# Designing a minibinder for a PD(D/E)XK endonuclease domain

The target is a bacterial PD(D/E)XK endonuclease domain-containing protein.

Target sequence: MKLDGQIVGNAGLYFTCYQLSLLGWNVMPTARNARGIDVVAYSGDGKKYIGVQVKALSKRAPVPLGKTLDKVMGDFWVIVNKVSIDPTAFILTPDKVRQLAHRGEKEGRVSFWLQPNAYDVDEFRGAWSRIGRGDSGS

Starting binder sequence: SFFFEFLKEMFSAGNPEEAKELFELAAKFNKAMREFKKDPGSPELLKKLEELAQKVSKVFDKLFRKAEKKKKKK

The two are predicted to dock like this:
Amino acid sequence: MKLDGQIVGNAGLYFTCYQLSLLGWNVMPTARNARGIDVVAYSGDGKKYIGVQVKALSKRAPVPLGKTLDKVMGDFWVIVNKVSIDPTAFILTPDKVRQLAHRGEKEGRVSFWLQPNAYDVDEFRGAWSRIGRGDSGS
Amino acid sequence: SFFFEFLKEMFSAGNPEEAKELFELAAKFNKAMREFKKDPGSPELLKKLEELAQKVSKVFDKLFRKAEKKKKKK
Repeated sequence: MKLDGQIVGNAGLYFTCYQLSLLGWNVMPTARNARGIDVVAYSGDGKKYIGVQVKALSKRAPVPLGKTLDKVMGDFWVIVNKVSIDPTAFILTPDKVRQLAHRGEKEGRVSFWLQPNAYDVDEFRGAWSRIGRGDSGS
Repeated sequence: SFFFEFLKEMFSAGNPEEAKELFELAAKFNKAMREFKKDPGSPELLKKLEELAQKVSKVFDKLFRKAEKKKKKK
């Protein structure tokens, strides 16, 4: 059975919002076309704002990054795979995504991918603490 | 930070009342999220979160589109 890409994307988005809320962030889901930013998170005291890109996958699969790495933006990147069965999150930075990107070329067409073997590692798995907390006094 | 500068661009393209609406909706969404954390099995709270998320996203998109249009014109 093939899941609708919008349903998969929404599941990853809400999962990410929930996890950020557990860390004390206020969250603001966006229209997904705001230069790749899917969630705005801001601290309770209003002094910190971060932009988060979310890539949701139905299974353990490569993440398409496009023809250039210019769309790799935000302060943090979150990959959520297996969204309908066993959602697992991997937390990276844009710099790390660009560093790990695999460049492919076919008949003069360049594409970039983040392969599962690159992102599905202990360093990134469940590493929500890397984003920090949004509540004051903690 | 990169994102803070992005927000400043977006809000300068809109009027203050649109920014106020966005943050008021965001406050409602986050209040609902705190209640959902207490009762994550509640279908009613989940539906409320989904409805509020759609409202937040719609207002954000409106402000974002104004910011993009303003950049293309000047």

However plausible, all structures and binding effects described here are computed predictions, not measurements.

## The flanks of the interface

If the binder acquires L49V, the complex is predicted to be about as stable as with the starting design, our reference. Neither leucine nor valine makes steady target contact from this position on helix 3, which probably explains the tolerance.

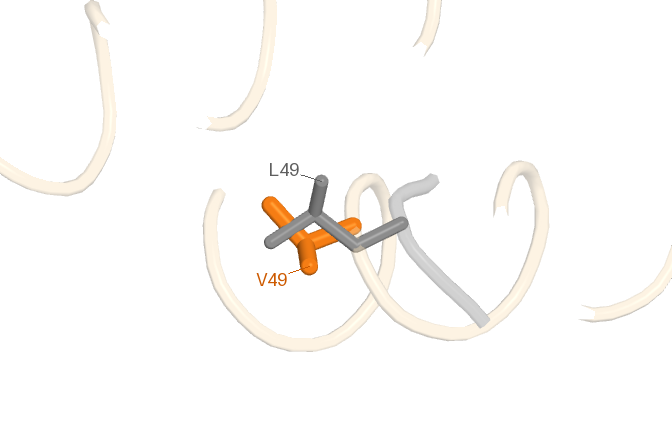
L49V with no target residue near enough to draw; close-ups show old side chains gray, new ones orange and target residues blue. Only one of the repeated predictions is pictured each time, with dashes for its possible hydrogen bonds; the description keeps to bonds found in a majority of the models.

With F4N, predicted binding is essentially unaffected. On helix 1, phenylalanine packs against target Y49, whereas asparagine only grazes it. This aromatic contact appears dispensable, though the reference stays unchanged.

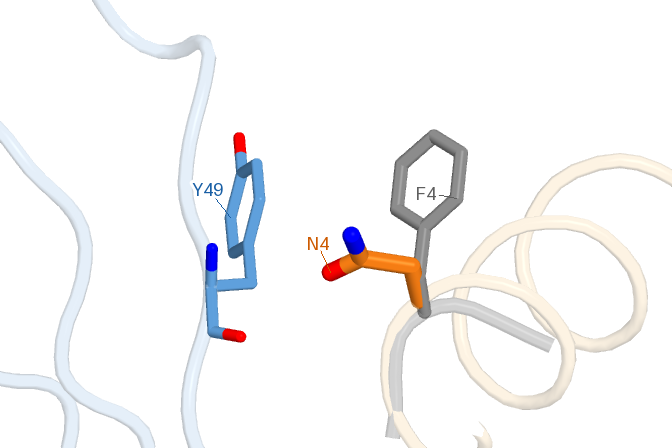
F4N beside target Y49.

Consider F2W, K37G and E68R together. Relative to the reference, computed affinity is neither raised nor lowered. Tryptophan on helix 1 adds target R35 to its contacts with M73 and G74. Glycine on helix 2 gives up the lysine's packing on target Y18 and L22 and its hydrogen bond to the S21 backbone. Arginine on helix 3 loses the salt bridge to target R35. These contacts may matter little, or gains may offset losses.

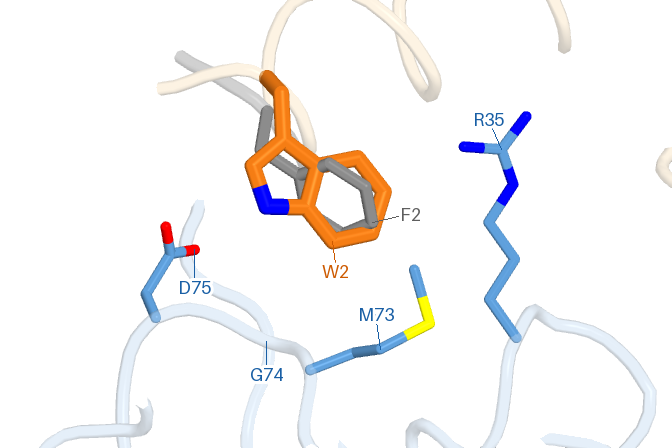
F2W with target R35, M73, G74 and D75.

## Around target M28 and P29

The model estimates that F60N greatly diminishes binding. From helix 3, the phenylalanine lies against target M28, T30, A34 and V40; with asparagine, the binder cannot be placed reliably. A small polar amide presumably cannot replace a large ring on this mostly nonpolar patch.

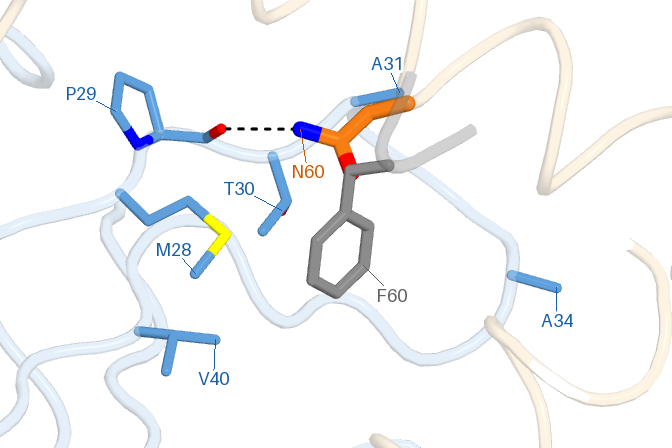
F60N among target M28, P29, T30, A31, A34 and V40.

Assuming the binder gains A26V, the modelled complex is roughly as stable as before. Valine on helix 2 keeps alanine's contact with target M28 and reaches Y42, while binder F23 leaves target Y49. The extra bulk seems to fit without adding value.

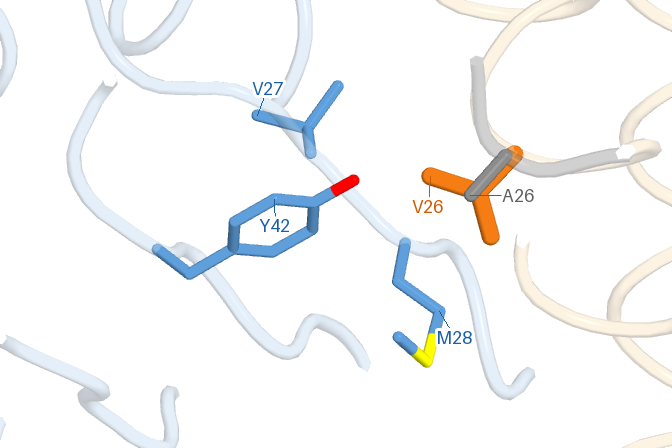
A26V with target V27, M28 and Y42.

As for A27E, V56Y and E68Q combined, predicted binding suffers severely, and no dependable complex emerges. In the reference, A27 on helix 2 skims target Y42, V56 on helix 3 rests on target M28 and P29, and E68 pairs with target R35. Losing that salt bridge was tolerated earlier, so crowding by tyrosine or the new charge at 27 is a likelier cause.

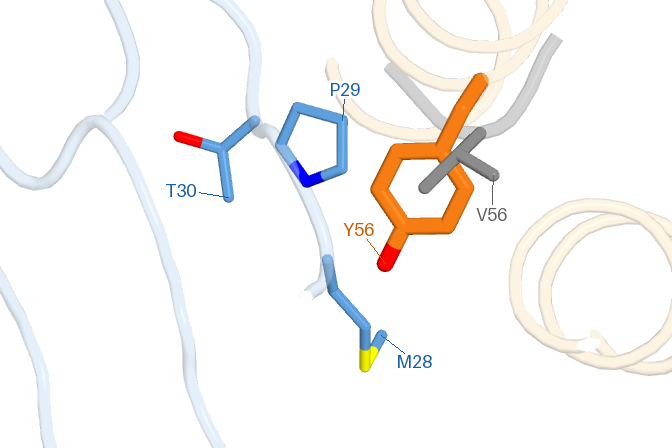
V56Y with target M28, P29 and T30.

## Helix 1 and the loop around target T30

Take F2E, F4N and S57A together. Predicted affinity rises, and this mutant becomes the reference. Glutamate gives up the packing on target M73 and G74, while asparagine here stays against target Y49. On helix 3, alanine still touches target T30 but lacks serine's hydrogen bonds to the P29 and T30 backbone. These mostly lost contacts do not explain the gain. F4N alone was neutral, and the other mutations are not isolated.

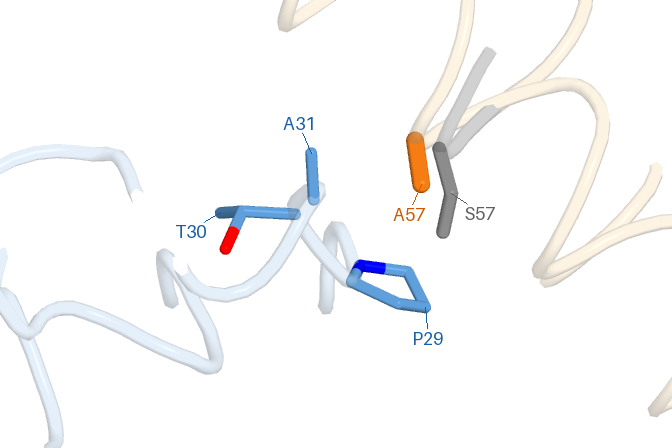
S57A beside target P29, T30 and A31.

The model estimates that F6Y, L22I and E50H together weaken binding. Tyrosine on helix 1 still packs on target R35, and isoleucine on helix 2 on target M28. Histidine on helix 3 replaces packing on target Y14 with a hydrogen bond, and binder A57 takes over from D61 against target A31. Such similar contacts reveal no clear culprit.

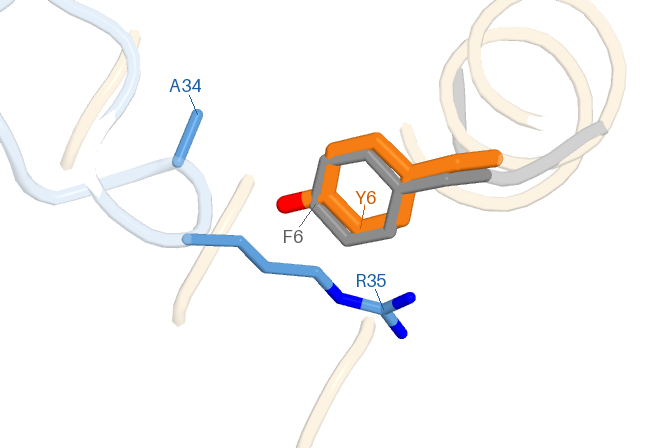
F6Y with target A34 and R35.

Should the binder acquire F23L, F29D and A57E, the complex is expected to be far less stable. Its arrangement becomes uncertain. In the reference, helix 2 sets F23 against target M28, Y42 and Y49, and F29 against target C17, V27 and P29, while A57 meets target T30. Burying carboxylates is costly and leucine covers less surface than phenylalanine, so any of these mutations could contribute.

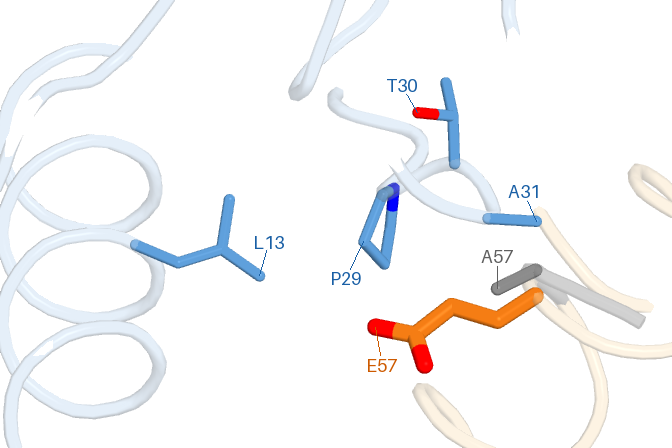
A57E with target L13, P29, T30 and A31.

With F29W, A53G and F64Y, computed binding suffers. Tryptophan keeps the old contacts and adds target Y14. On helix 3, tyrosine retains target A34 and R35 and adds a hydrogen bond to the R35 backbone, but glycine loses alanine's packing on target Y14 and scarcely reaches P29. Glycine may leave a gap or loosen the helix, although its effect is not separated from the others.

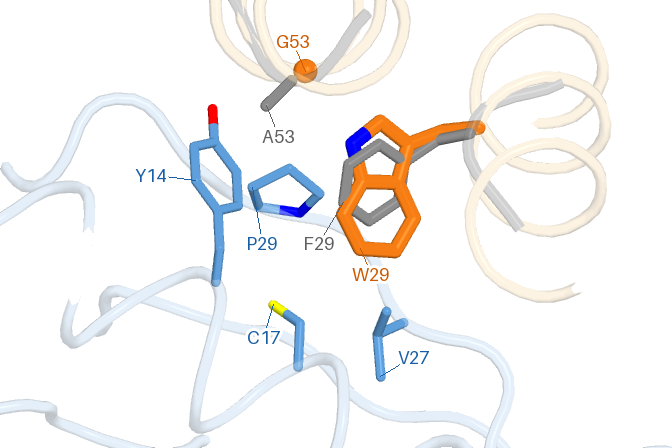
F29W and A53G with target Y14, C17, V27 and P29.

Consider K8H, on helix 1. Predicted affinity is about level with the reference. Neither side chain engages the target consistently, so the exchange probably has little to disturb.

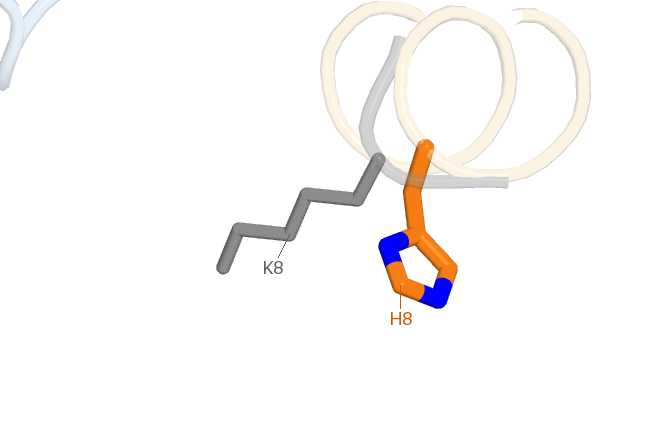
K8H, with no target residue close enough to show.

## Helices 2 and 3 near target Y14 and M28

The model estimates that F6M, N30D and A53K together sharply reduce binding. Methionine loses the ring's contact with target R35. On helix 2, aspartate still touches target N26 but loses the hydrogen bond to the V27 backbone, plausibly because it lacks asparagine's donor group. Lysine trades target Y14 for L13 and a hydrogen bond to N10, while keeping P29. Binder F3, L7 and F36 also lose contacts, suggesting a wider shift.

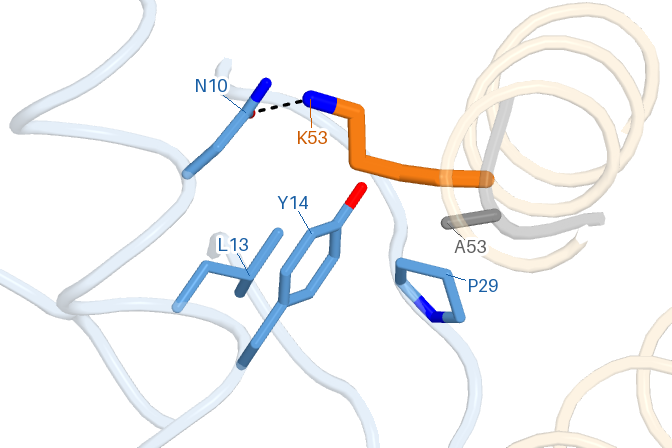
A53K among target N10, L13, Y14 and P29.

If the binder carries L22M, the predicted complex is less stable. Both residues pack on target M28, so the contacts do not account for the loss. Since isoleucine also appeared in a poorer mutant, leucine's particular shape may suit this site.

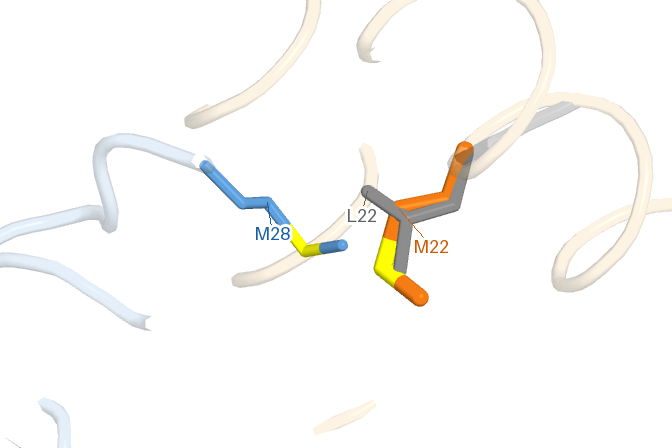
L22M beside target M28.

In the case of L46F, modelled binding hardly changes. Leucine on helix 3 has no lasting target contact, whereas phenylalanine reaches target Y14. An added aromatic contact need not bring a gain.

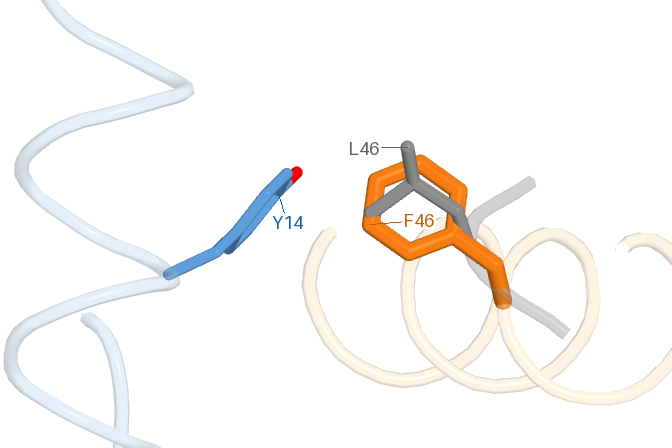
L46F beside target Y14.

## The target's strands, loops and helical face

Consider F3Q. Computed affinity is neither clearly raised nor lowered. Phenylalanine on helix 1 covers target I37, V40, I50 and G51; glutamine keeps I37 and turns to G74 and D75. Binder S1, K8 and F11 gain contacts, while E68 loses its salt bridge. This rearrangement may compensate for the missing ring.

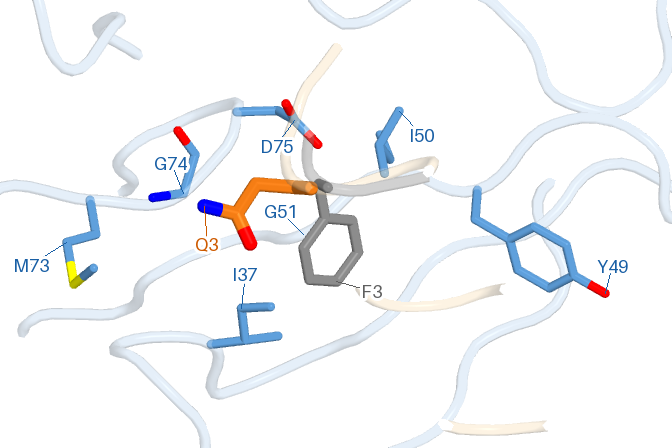
F3Q with target I37, Y49, I50, G51, M73, G74 and D75.

The model estimates that F6Y, V56I and A57T together diminish binding. Tyrosine and isoleucine keep their predecessors' partners. Threonine moves from target T30 to A31 and hydrogen-bonds to the P29 backbone, while binder A26 and D61 lose their packing. Larger side chains at 56 and 57 may push the surfaces apart, but F6Y, present in both this and an earlier weaker mutant, is also suspect.

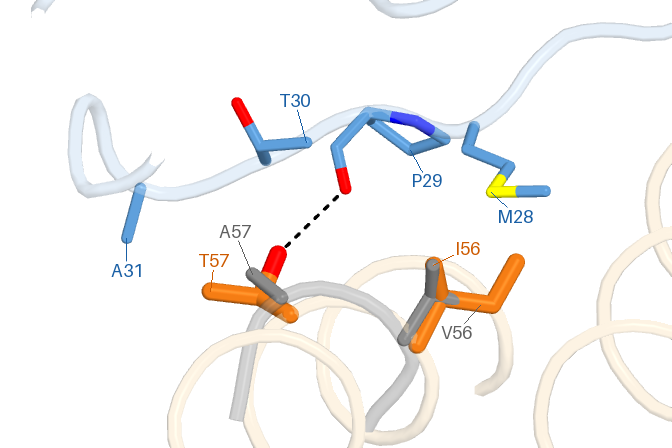
A57T and V56I with target M28, P29, T30 and A31.

Assuming the binder acquires L7M, the complex is predicted to be more stable, and this mutant becomes the reference. Like leucine, methionine packs on target V40 and Y49. Binder S1 now hydrogen-bonds to target D75 and binder K8 to the target K47 backbone. Binder F3 reaches target Y49, though F36 leaves target Y18. The flexible, unbranched side chain may let helix 1 settle more closely.

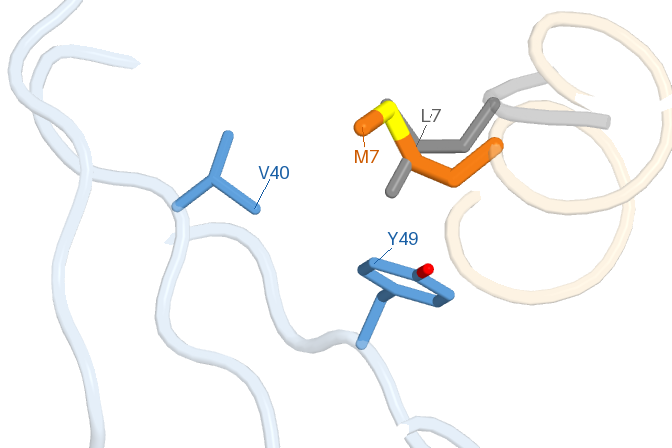
L7M against target V40 and Y49.

With K37M, L46Q and E50D, predicted binding improves, and the reference takes on all three. Methionine keeps lysine's packing on target Y18, without the charge, but loses target L22. Glutamine, like leucine, only brushes target Y14. The shorter aspartate hydrogen-bonds to that tyrosine, and binder F29 and L49 now pack against it too. A better fit around Y14 may help, but no single mutation can be credited.

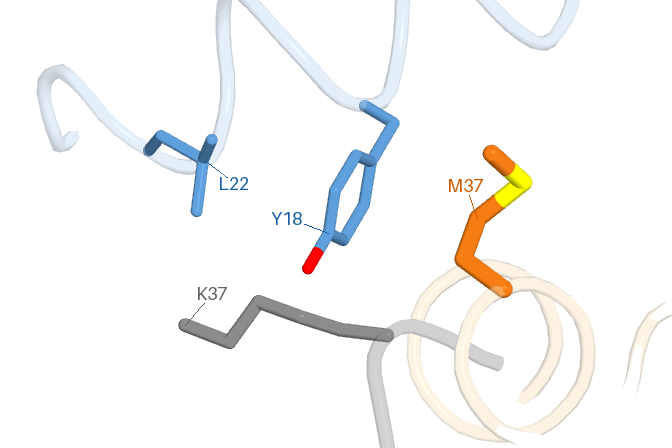
K37M with target Y18 and L22.

## What the target asks of a binder

The best design carries F2E, F4N, L7M, K37M, L46Q, E50D and S57A, and its predicted binding is far better than that of the starting design.

Final binder sequence: SEFNEFMKEMFSAGNPEEAKELFELAAKFNKAMREFMKDPGSPELQKKLDELAQKVAKVFDKLFRKAEKKKKKK

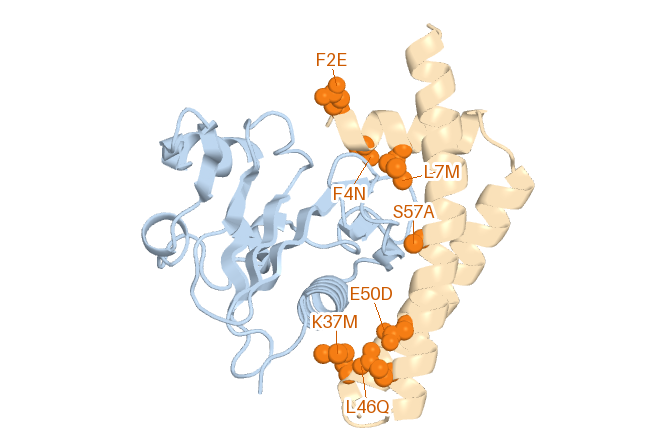
The final complex, with the target pale blue, the binder pale orange and side chains that differ from the start as orange spheres.

The predictions favor a largely nonpolar interface. Single mutations give the firmest evidence: the binder benefits from a large hydrophobic ring at 60 over target T30, A34 and V40, leucine at 22 against target M28, and methionine at 7 against target V40 and Y49.

Combined mutants suggest, less firmly, keeping binder F23 and F29 on the surface around target M28 and P29, and binder N30 as a hydrogen-bond donor to the target V27 backbone. They favor compact residues on helix 3, namely A53, V56 and A57, and are consistent with binder M37 on target Y18 and an aspartate at 50 bonding to target Y14. Binder positions 3, 4, 8, 26, 46 and 49 tolerate the substitutions tried.

The predictions argue against a small polar residue at 60 and, more tentatively, against charge at 29 or 30 and added bulk or charge at 53, 56 or 57. They give no reason to pursue extra contacts for their own sake, since several mutants add hydrogen bonds or aromatic packing without any gain in computed affinity.